Interviewer: The target is a DUF1285 domain-containing protein: MNQVDALKRLYDQLEGRRAYPVEQWDPPFCGDMDIRIDGDGRWWYRENPIDRPELVRLFAAILKREGHDYMLVTPVEKVRIQVKDVPFVFTRYRILEDQGLTWLALETETGDNVVVSAEHPIELRQRAGESVELPYVEVRNNLWGVPGRALYYRLIEECLVERALPGQGLVWGVQSGGEFYPLSRQVSSG

The starting binder is a nanobody, numbered sequentially along its chain: QVQLQESGGGLVQAGDSLRLSCAASGRTLSTYAMGWFRQAPGKEREFVAASNWLTDYADSVKGRFTISRNNAKNTVYLQMNSLKPEDTAVYYCVATRHSLLSLFGGEEDYDYWGQGTQVTVSS

Backbone model:
């Protein structure tokens, strides 16, 4: 079975209009802009939260990763911003079906959709000061997201699959496209 | 140096339409954000609309005003429909090379300002 064809059909079921071809634009770098995305995924300009949801959705749509830097890119300029952890927070999920398989789709607060798959697997990472690893997913082009607390617990309540893994005992995770993805793994306190 | 000149202001009745124009000179502004602020008597200047590769509007004018531009003529327009007495103000054309800053709608984010054109809407 060709996962590329399946993924195309799955994304057709989602309202996932990625509106801007930021990878095709090559504007001049115009320096740093005092915009930051904090550890909870909130957007700030200088000392104030950006409390216009439509503006935050626009900025999220023109975000681009260049090496270690995060850029907001338009056809005429690009500027560097700061990101504490990852730029995206998943707040919703959908279960999609295609040819007998079920797939987990995650939606960011800012309107991006990603289908959990071999191309976008769940990767467990430890955040500083936490004793467990959390599930991270690449949304696009080295831009990553993590579930918000409410979504994380909804996934456990509604989508949980337990598997006995060699050397690990029972592991909690989710199924997507016939594959099992762990949602957490206990680590030592740092 | 950039110079901005507004035109098209005047006295109209509530419910009427009016189109403002702003011609830019000194350099081509095709990559600049251009827009409009207004100032009613005794009030602070407020953002009205901006155009770049996107458009943005103040809540008070959404659905009634439309910004557009003609890059070949180096001109930006503000079509104002369903005018109300509270739209009475001096309207200023503005521009900045910092297109992303224009999206916040602060007057300090615009480098160039026109002299203004009066719009008066009678009841």
């Amino acid at each position: 079975m060709n996962q590329v064809d399946a993924l195309k059909r799955l994304y057709d079921q989602l309202e996932g209009r990625r509106a801007y071809p930021v990878e095709q634009w090559d504007p001049p770098f115009c320096g740093d802009m005092d915009i930051r995305i904090d550890g909870d995924g909130r957007w700030w300009y200088r000392e104030n939260p950006i409390d216009r949801p439509e503006l935050v959705r626009l900025f999220a749509a023109i975000l681009k990763r260049e090496g270690h830097d995060y850029m907001l890119v338009t056809p005429v300029e690009k500027v560097r911003i700061q990101v504490k952890d990852v730029p995206f927070v998943f707040t919703r999920y959908r279960i999609l079906e295609d040819q007998g398989l079920t797939w987990l789709a995650l939606e960011t607060e800012t309107g991006d959709n990603v289908v959990v798959s071999a191309e976008h697997p769940i990767e467990l990472r430890q955040r500083a000061g936490e004793s467990v690893e959390l599930p991270y997913v690449e949304v696009r082009n080295n831009l990553w997201g993590v579930p918000g607390r409410a979504l994380y617990y909804r996934l456990i309540e509604e989508c949980l699959v337990e598997r006995a893994l060699p050397g690990q005992g029972l592991v909690w995770g989710v199924q997507s496209g016939g594959e099992f993805y762990p949602l957490s793994r206990q680590v030592s306190s740092g | 140096q950039v110079q901005l000149q507004e035109s098209g202001g005047g006295l109209v009745q509530a419910g009427d339409s009016l189109r403002l124009s702003c011609a830019a000179s000194g350099r081509t502004l095709s990559t600049y954000a251009m827009g409009w602020f207004r100032q009613a008597p005794g009030k602070e200047r407020e953002f009205v609309a901006a155009s770049n590769w996107l458009t943005d509007y103040a809540d008070s004018v959404k659905g009634r005003f439309t910004i557009s531009r003609n890059n070949a003529k180096n001109t930006v327009y503000l079509q104002m429909n369903s005018l109300k007495p509270e739209d009475t103000a001096v309207y200023y054309c503005v521009a900045t090379r910092h297109s992303l800053l224009s999206l916040f709608g602060g007057e300090e984010d615009y480098d160039y300002w026109g002299q203004g054109t009066q719009v008066t809407v009678s009841s």

Designer: Every structure and every shift in binding here comes from computation, not from measurement.

Interviewer: The first step is L100I, in the binder's CDR3. What happens?

Designer: It is predicted to be helpful and becomes the running best. Leucine packs against the target's M33, T74, E77 and V79. Isoleucine trades V79 for F59 and L72, keeping the backbone hydrogen bond to E77. Its earlier branch point may suit this largely hydrophobic pocket. Nearby, the binder's S99 gains a hydrogen bond to target T74, while binder L103 loses touch with target L55.

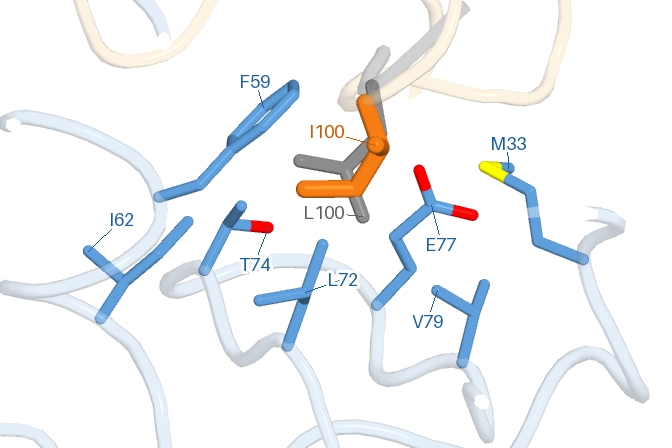
L100I among target M33, F59, L72, T74, E77 and V79, with the old side chain gray, the new one orange and the target's residues blue. The close-ups each come from a single predicted structure, whose polar contacts are dashed; the description keeps to bonds found in a majority of the models.

Interviewer: What about H98S, in the same loop?

Designer: Predicted binding is stronger, so this is carried forward too. Histidine only grazes the target's E77, whereas serine hydrogen-bonds to it. A small hydroxyl seems well placed to serve that acidic residue.

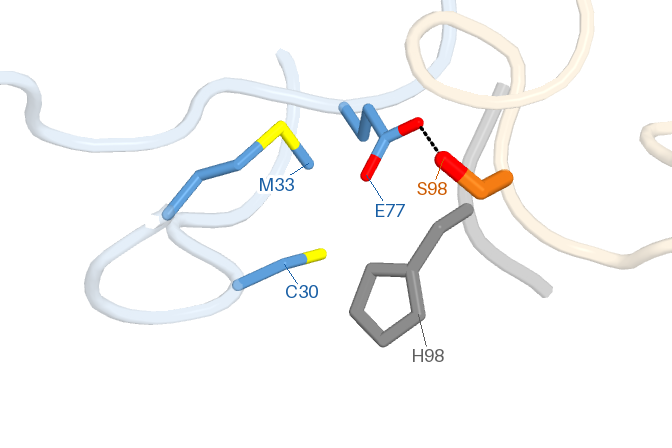
H98S near target C30, M33 and E77.

Interviewer: And R97M with L101F, both in CDR3?

Designer: The pair is predicted to be very harmful and is dropped. Methionine brushes the target's E77 as arginine did, phenylalanine meets the target's M33 and Y45 as leucine did, and binder S99 adds some packing on E77. Those contacts don't explain the loss, and neither substitution can be singled out.

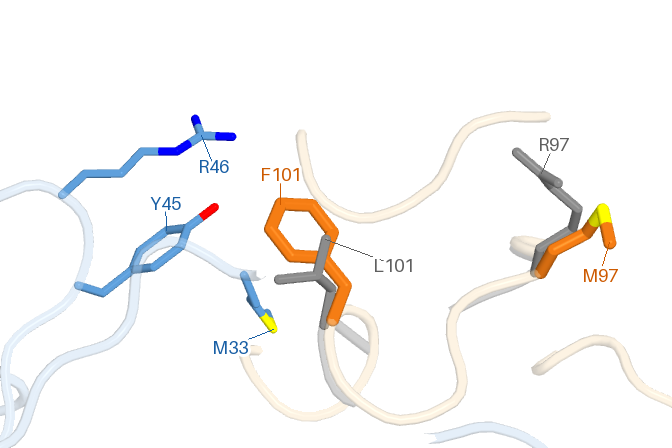
L101F and R97M, with target M33, Y45 and R46.

Interviewer: Suppose I100L is combined with F104H?

Designer: Predicted binding is much weaker, and the running best stands. The variant has no reliable placement on the target, so I can only say what is at stake. Binder I100 fills its pocket, now including target V79, and binder F104 rests against the target's I35, Y45, I50, L55 and F59. The more polar histidine may suit that greasy patch poorly, but the step also undoes the earlier gain at 100.

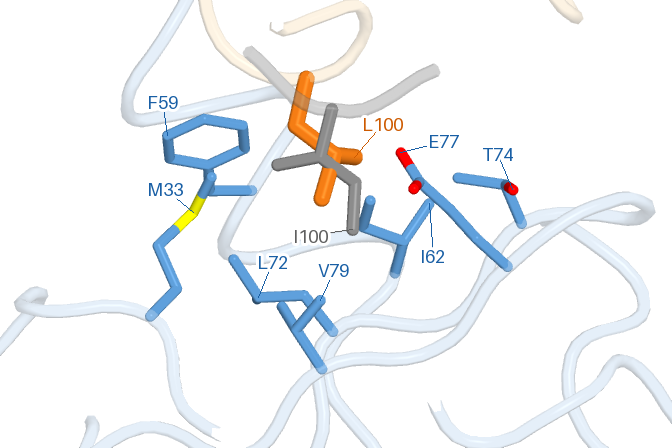
I100L among target M33, F59, L72, T74, E77 and V79.

Interviewer: What does F104Q do alone?

Designer: It is predicted to be harmful, so phenylalanine stays. Glutamine keeps the backbone hydrogen bond to the target's R52 and still reaches Y45 and L55, but gives up I35, I50 and F59. A flexible amide probably cannot cover this surface as a nonpolar ring does.

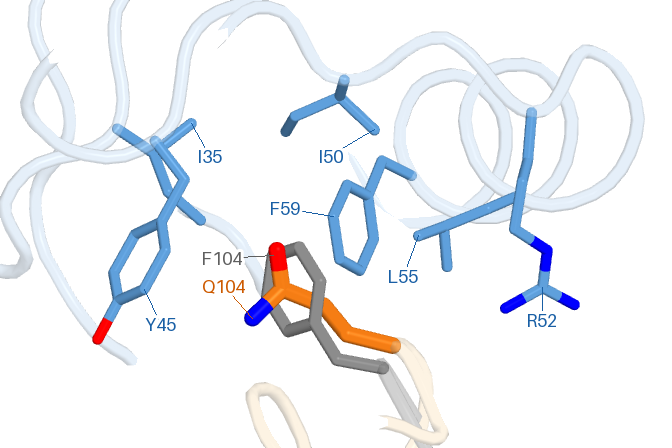
F104Q beside target I35, Y45, I50, R52, L55 and F59.

Interviewer: How do S98Y and S99L fare together?

Designer: They leave predicted binding far weaker and are discarded. Both serines hydrogen-bond to the target's E77, and S99 also bonds to target T74. Tyrosine hardly reaches E77, while leucine leans on target V76 and retains only the backbone bond to E77. Binder L101 also loses target Y45. Bulk seems a poor exchange for well-placed hydroxyls, though each substitution's share is unknown.

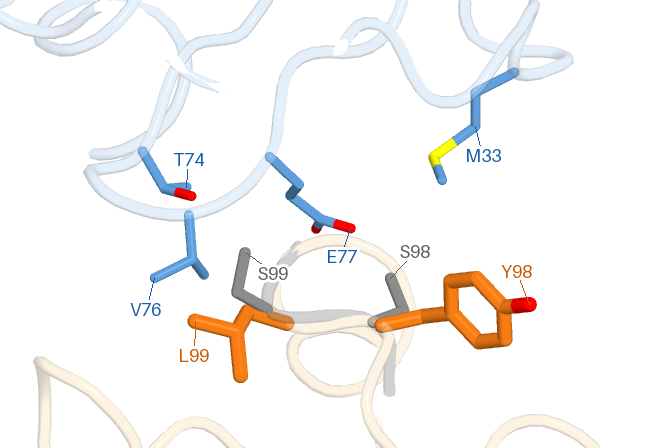
S99L and S98Y near target M33, T74, V76 and E77.

Interviewer: And I100L paired with F104Y?

Designer: That is predicted to be severely harmful, and the running best is unchanged. No trustworthy bound arrangement emerges, so there are no new contacts to compare. Tyrosine keeps the ring but may push a hydroxyl into the hydrophobic patch that phenylalanine covers. With the binder's position 100 changing too, that remains a guess.

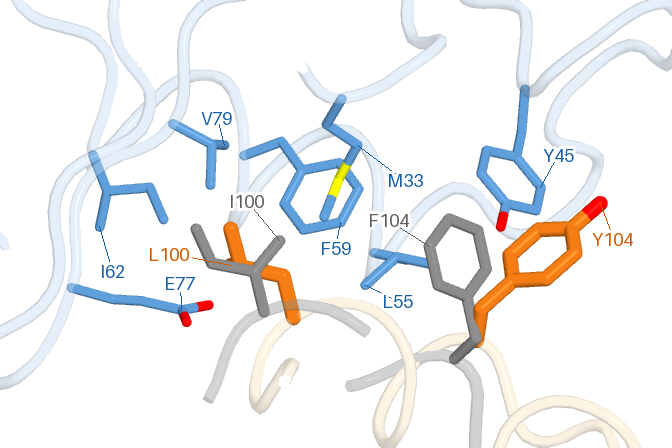
I100L and F104Y with target M33, Y45, L55, F59, E77 and V79.

Interviewer: What comes of S99P?

Designer: Weaker predicted binding, so serine remains. It hydrogen-bonds to the target's T74 and E77 and also holds E77 through its backbone. Proline merely rests against E77. Having neither a hydroxyl nor a backbone NH, it cannot donate hydrogen bonds, which likely accounts for the loss.

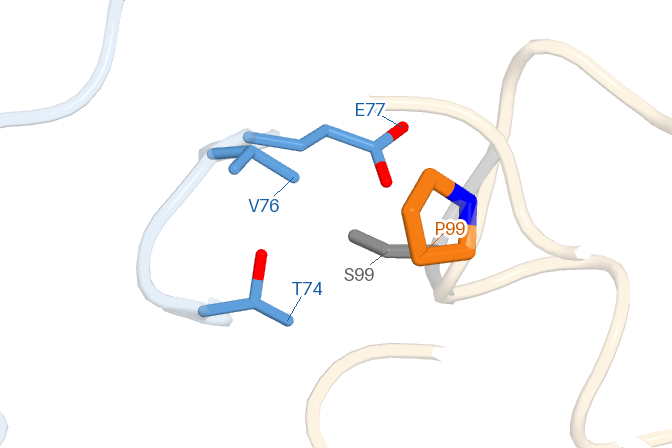
S99P beside target T74, V76 and E77.

Interviewer: Over in CDR1, what about T31N?

Designer: It is predicted to be harmless, but with no gain it isn't kept. Threonine and asparagine both lie against the target's V76, a loop contact that appears undemanding.

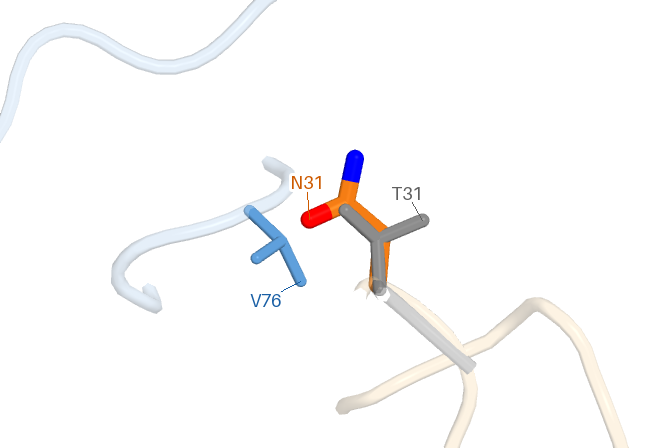
T31N next to target V76.

Interviewer: Back in CDR3, what is the effect of S98I with L103D?

Designer: Predicted binding is a great deal weaker, and both are left behind. The variant finds no convincing position on the target. Isoleucine lacks the hydroxyl that bonded to the target's E77, and aspartate puts a charge where leucine lay against the target's helical L58 and F59. Either could be costly.

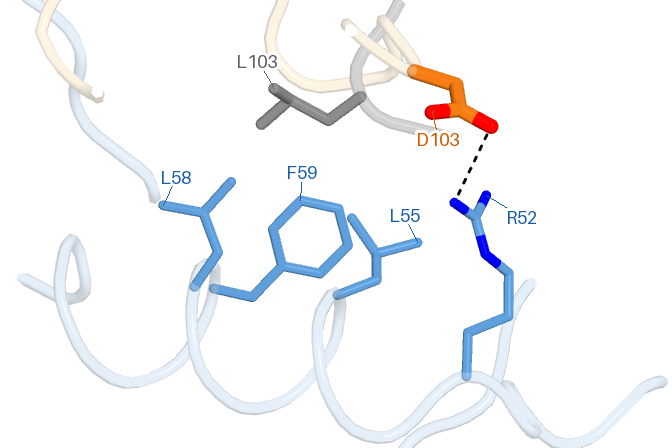
L103D near target R52, L55, L58 and F59.

Interviewer: And D56S, in CDR2?

Designer: This substitution is predicted to be harmless, and the running best keeps its aspartate. Neither side chain makes lasting contact with the target, which fits the lack of effect.

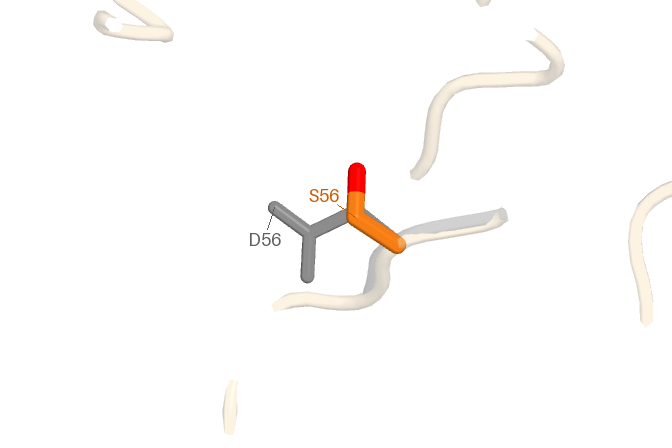
D56S, with no target residue close enough to be drawn.

Interviewer: What does S98A do by itself?

Designer: It is predicted to be very harmful and is rejected. Alanine removes only the hydroxyl that bonds to the target's E77, yet the binder's placement becomes uncertain. That suggests smallness is not enough and polarity matters here. The lost bond may not be the whole story, since the original histidine sat in a well-defined complex without it.

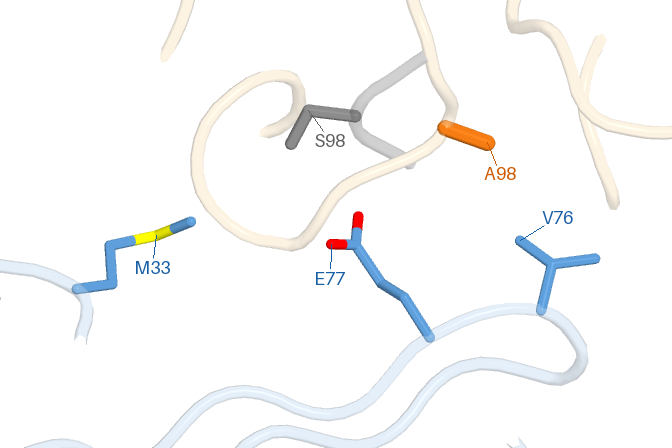
S98A, laid onto the earlier design's pose, with target M33, V76 and E77.

Interviewer: Next come G105R and D109E, both in CDR3. How do they do?

Designer: Together they are predicted to be helpful, giving a new running best. Neither original residue has a steady hold on the target. Arginine now packs against the target's R52, despite their shared positive charge, and glutamate just skims target Y45. The backbone hydrogen bond to R52 passes from binder F104 to binder L103, and binder L54 loses contact with target Y20. Added packing or a resettled loop might outweigh the repulsion, but the contacts give no clear explanation, and neither substitution can claim the credit.

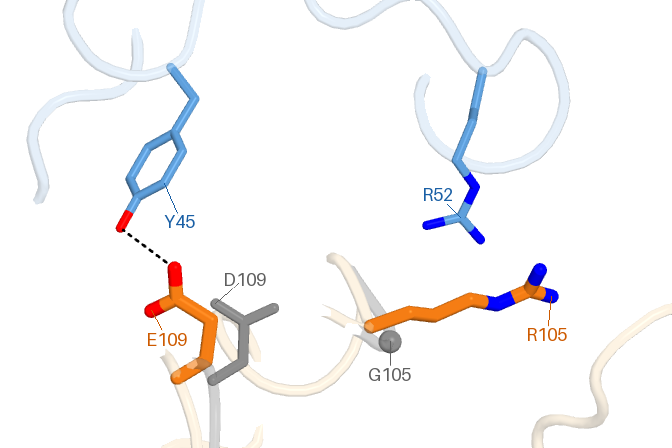
G105R and D109E with target Y45 and R52.

Interviewer: What about W53L with L54Y, in CDR2?

Designer: Predicted binding is much weaker, so neither is retained. Tryptophan spans the target's Y20, W25, L58, I62, T74 and P75, while leucine reaches only Y20, L58 and P75. Tyrosine at 54 meets target L58 just as leucine did, and binder S99 stops packing on target T74. Losing the broad indole ring is a plausible cause, though the pairing leaves that unproven.

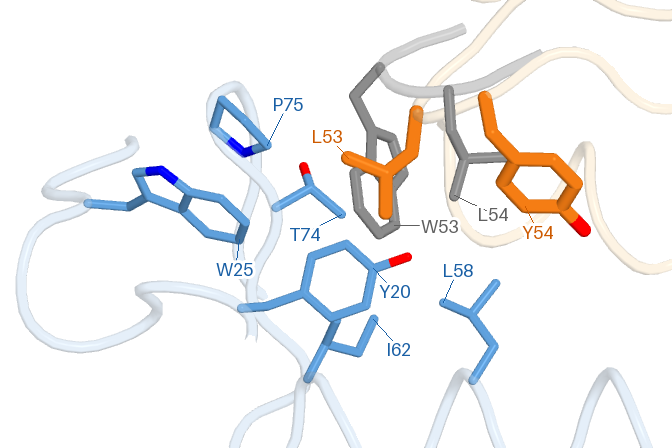
W53L and L54Y among target Y20, W25, L58, I62, T74 and P75.

Interviewer: And T31R, in CDR1?

Designer: It is predicted to be harmless, with no advantage, so threonine stays. Arginine lies against the target's V76 as threonine and asparagine do, suggesting this position accepts quite different sizes and charges.

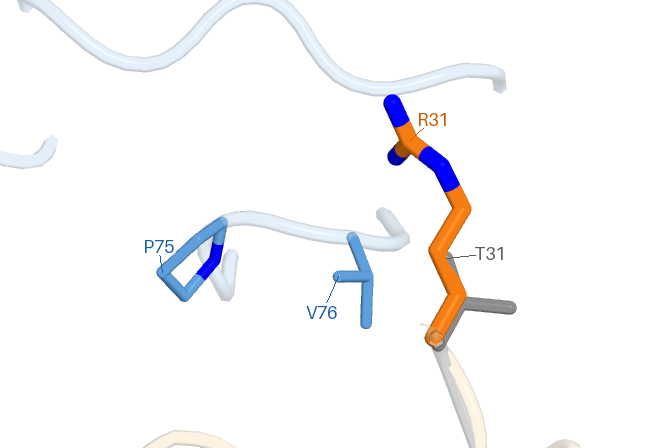
T31R near target P75 and V76.

Interviewer: Which design is best overall?

Designer: The one carrying H98S, L100I, G105R and D109E. Its predicted binding is much stronger than the starting nanobody's, and its interface is modelled with confidence. Its sequence is: QVQLQESGGGLVQAGDSLRLSCAASGRTLSTYAMGWFRQAPGKEREFVAASNWLTDYADSVKGRFTISRNNAKNTVYLQMNSLKPEDTAVYYCVATRSSILSLFRGEEEYDYWGQGTQVTVSS

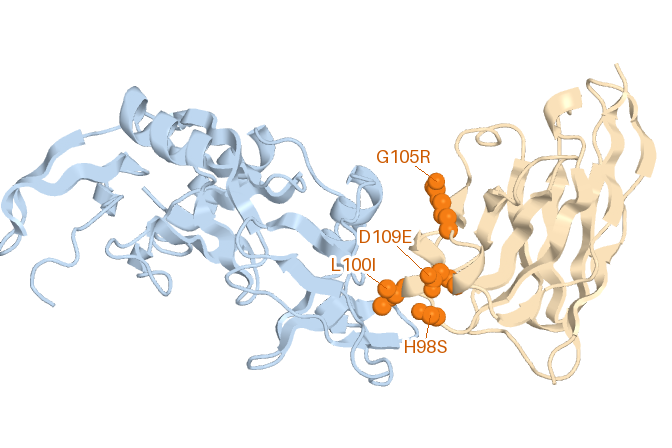
The whole final complex, with the target pale blue, the binder pale orange and the side chains that differ from the start as orange spheres.

Interviewer: So what does this target want from a binder?

Designer: The predictions favor a CDR3 that pairs small hydrogen-bond donors with fitted hydrophobic side chains. Serines at binder positions 98 and 99 engage the target's E77, with 99 also reaching T74. Isoleucine at 100 suits the pocket around target M33, F59, L72 and V79, and phenylalanine at 104 covers target I35, Y45, I50, L55 and F59. The binder's L101 and L103 extend that packing, and its W53 provides a broad contact from CDR2, though these were changed only alongside other residues. R105 and E109 are favored as a pair, while positions 31 and 56 look tolerant.

The predictions argue against removing the hydroxyl at 98, placing proline at 99 or making 104 polar. Less certainly, they also disfavor bulky replacements for the serines, a charge at 103, a smaller side chain at 53, and R97M together with L101F.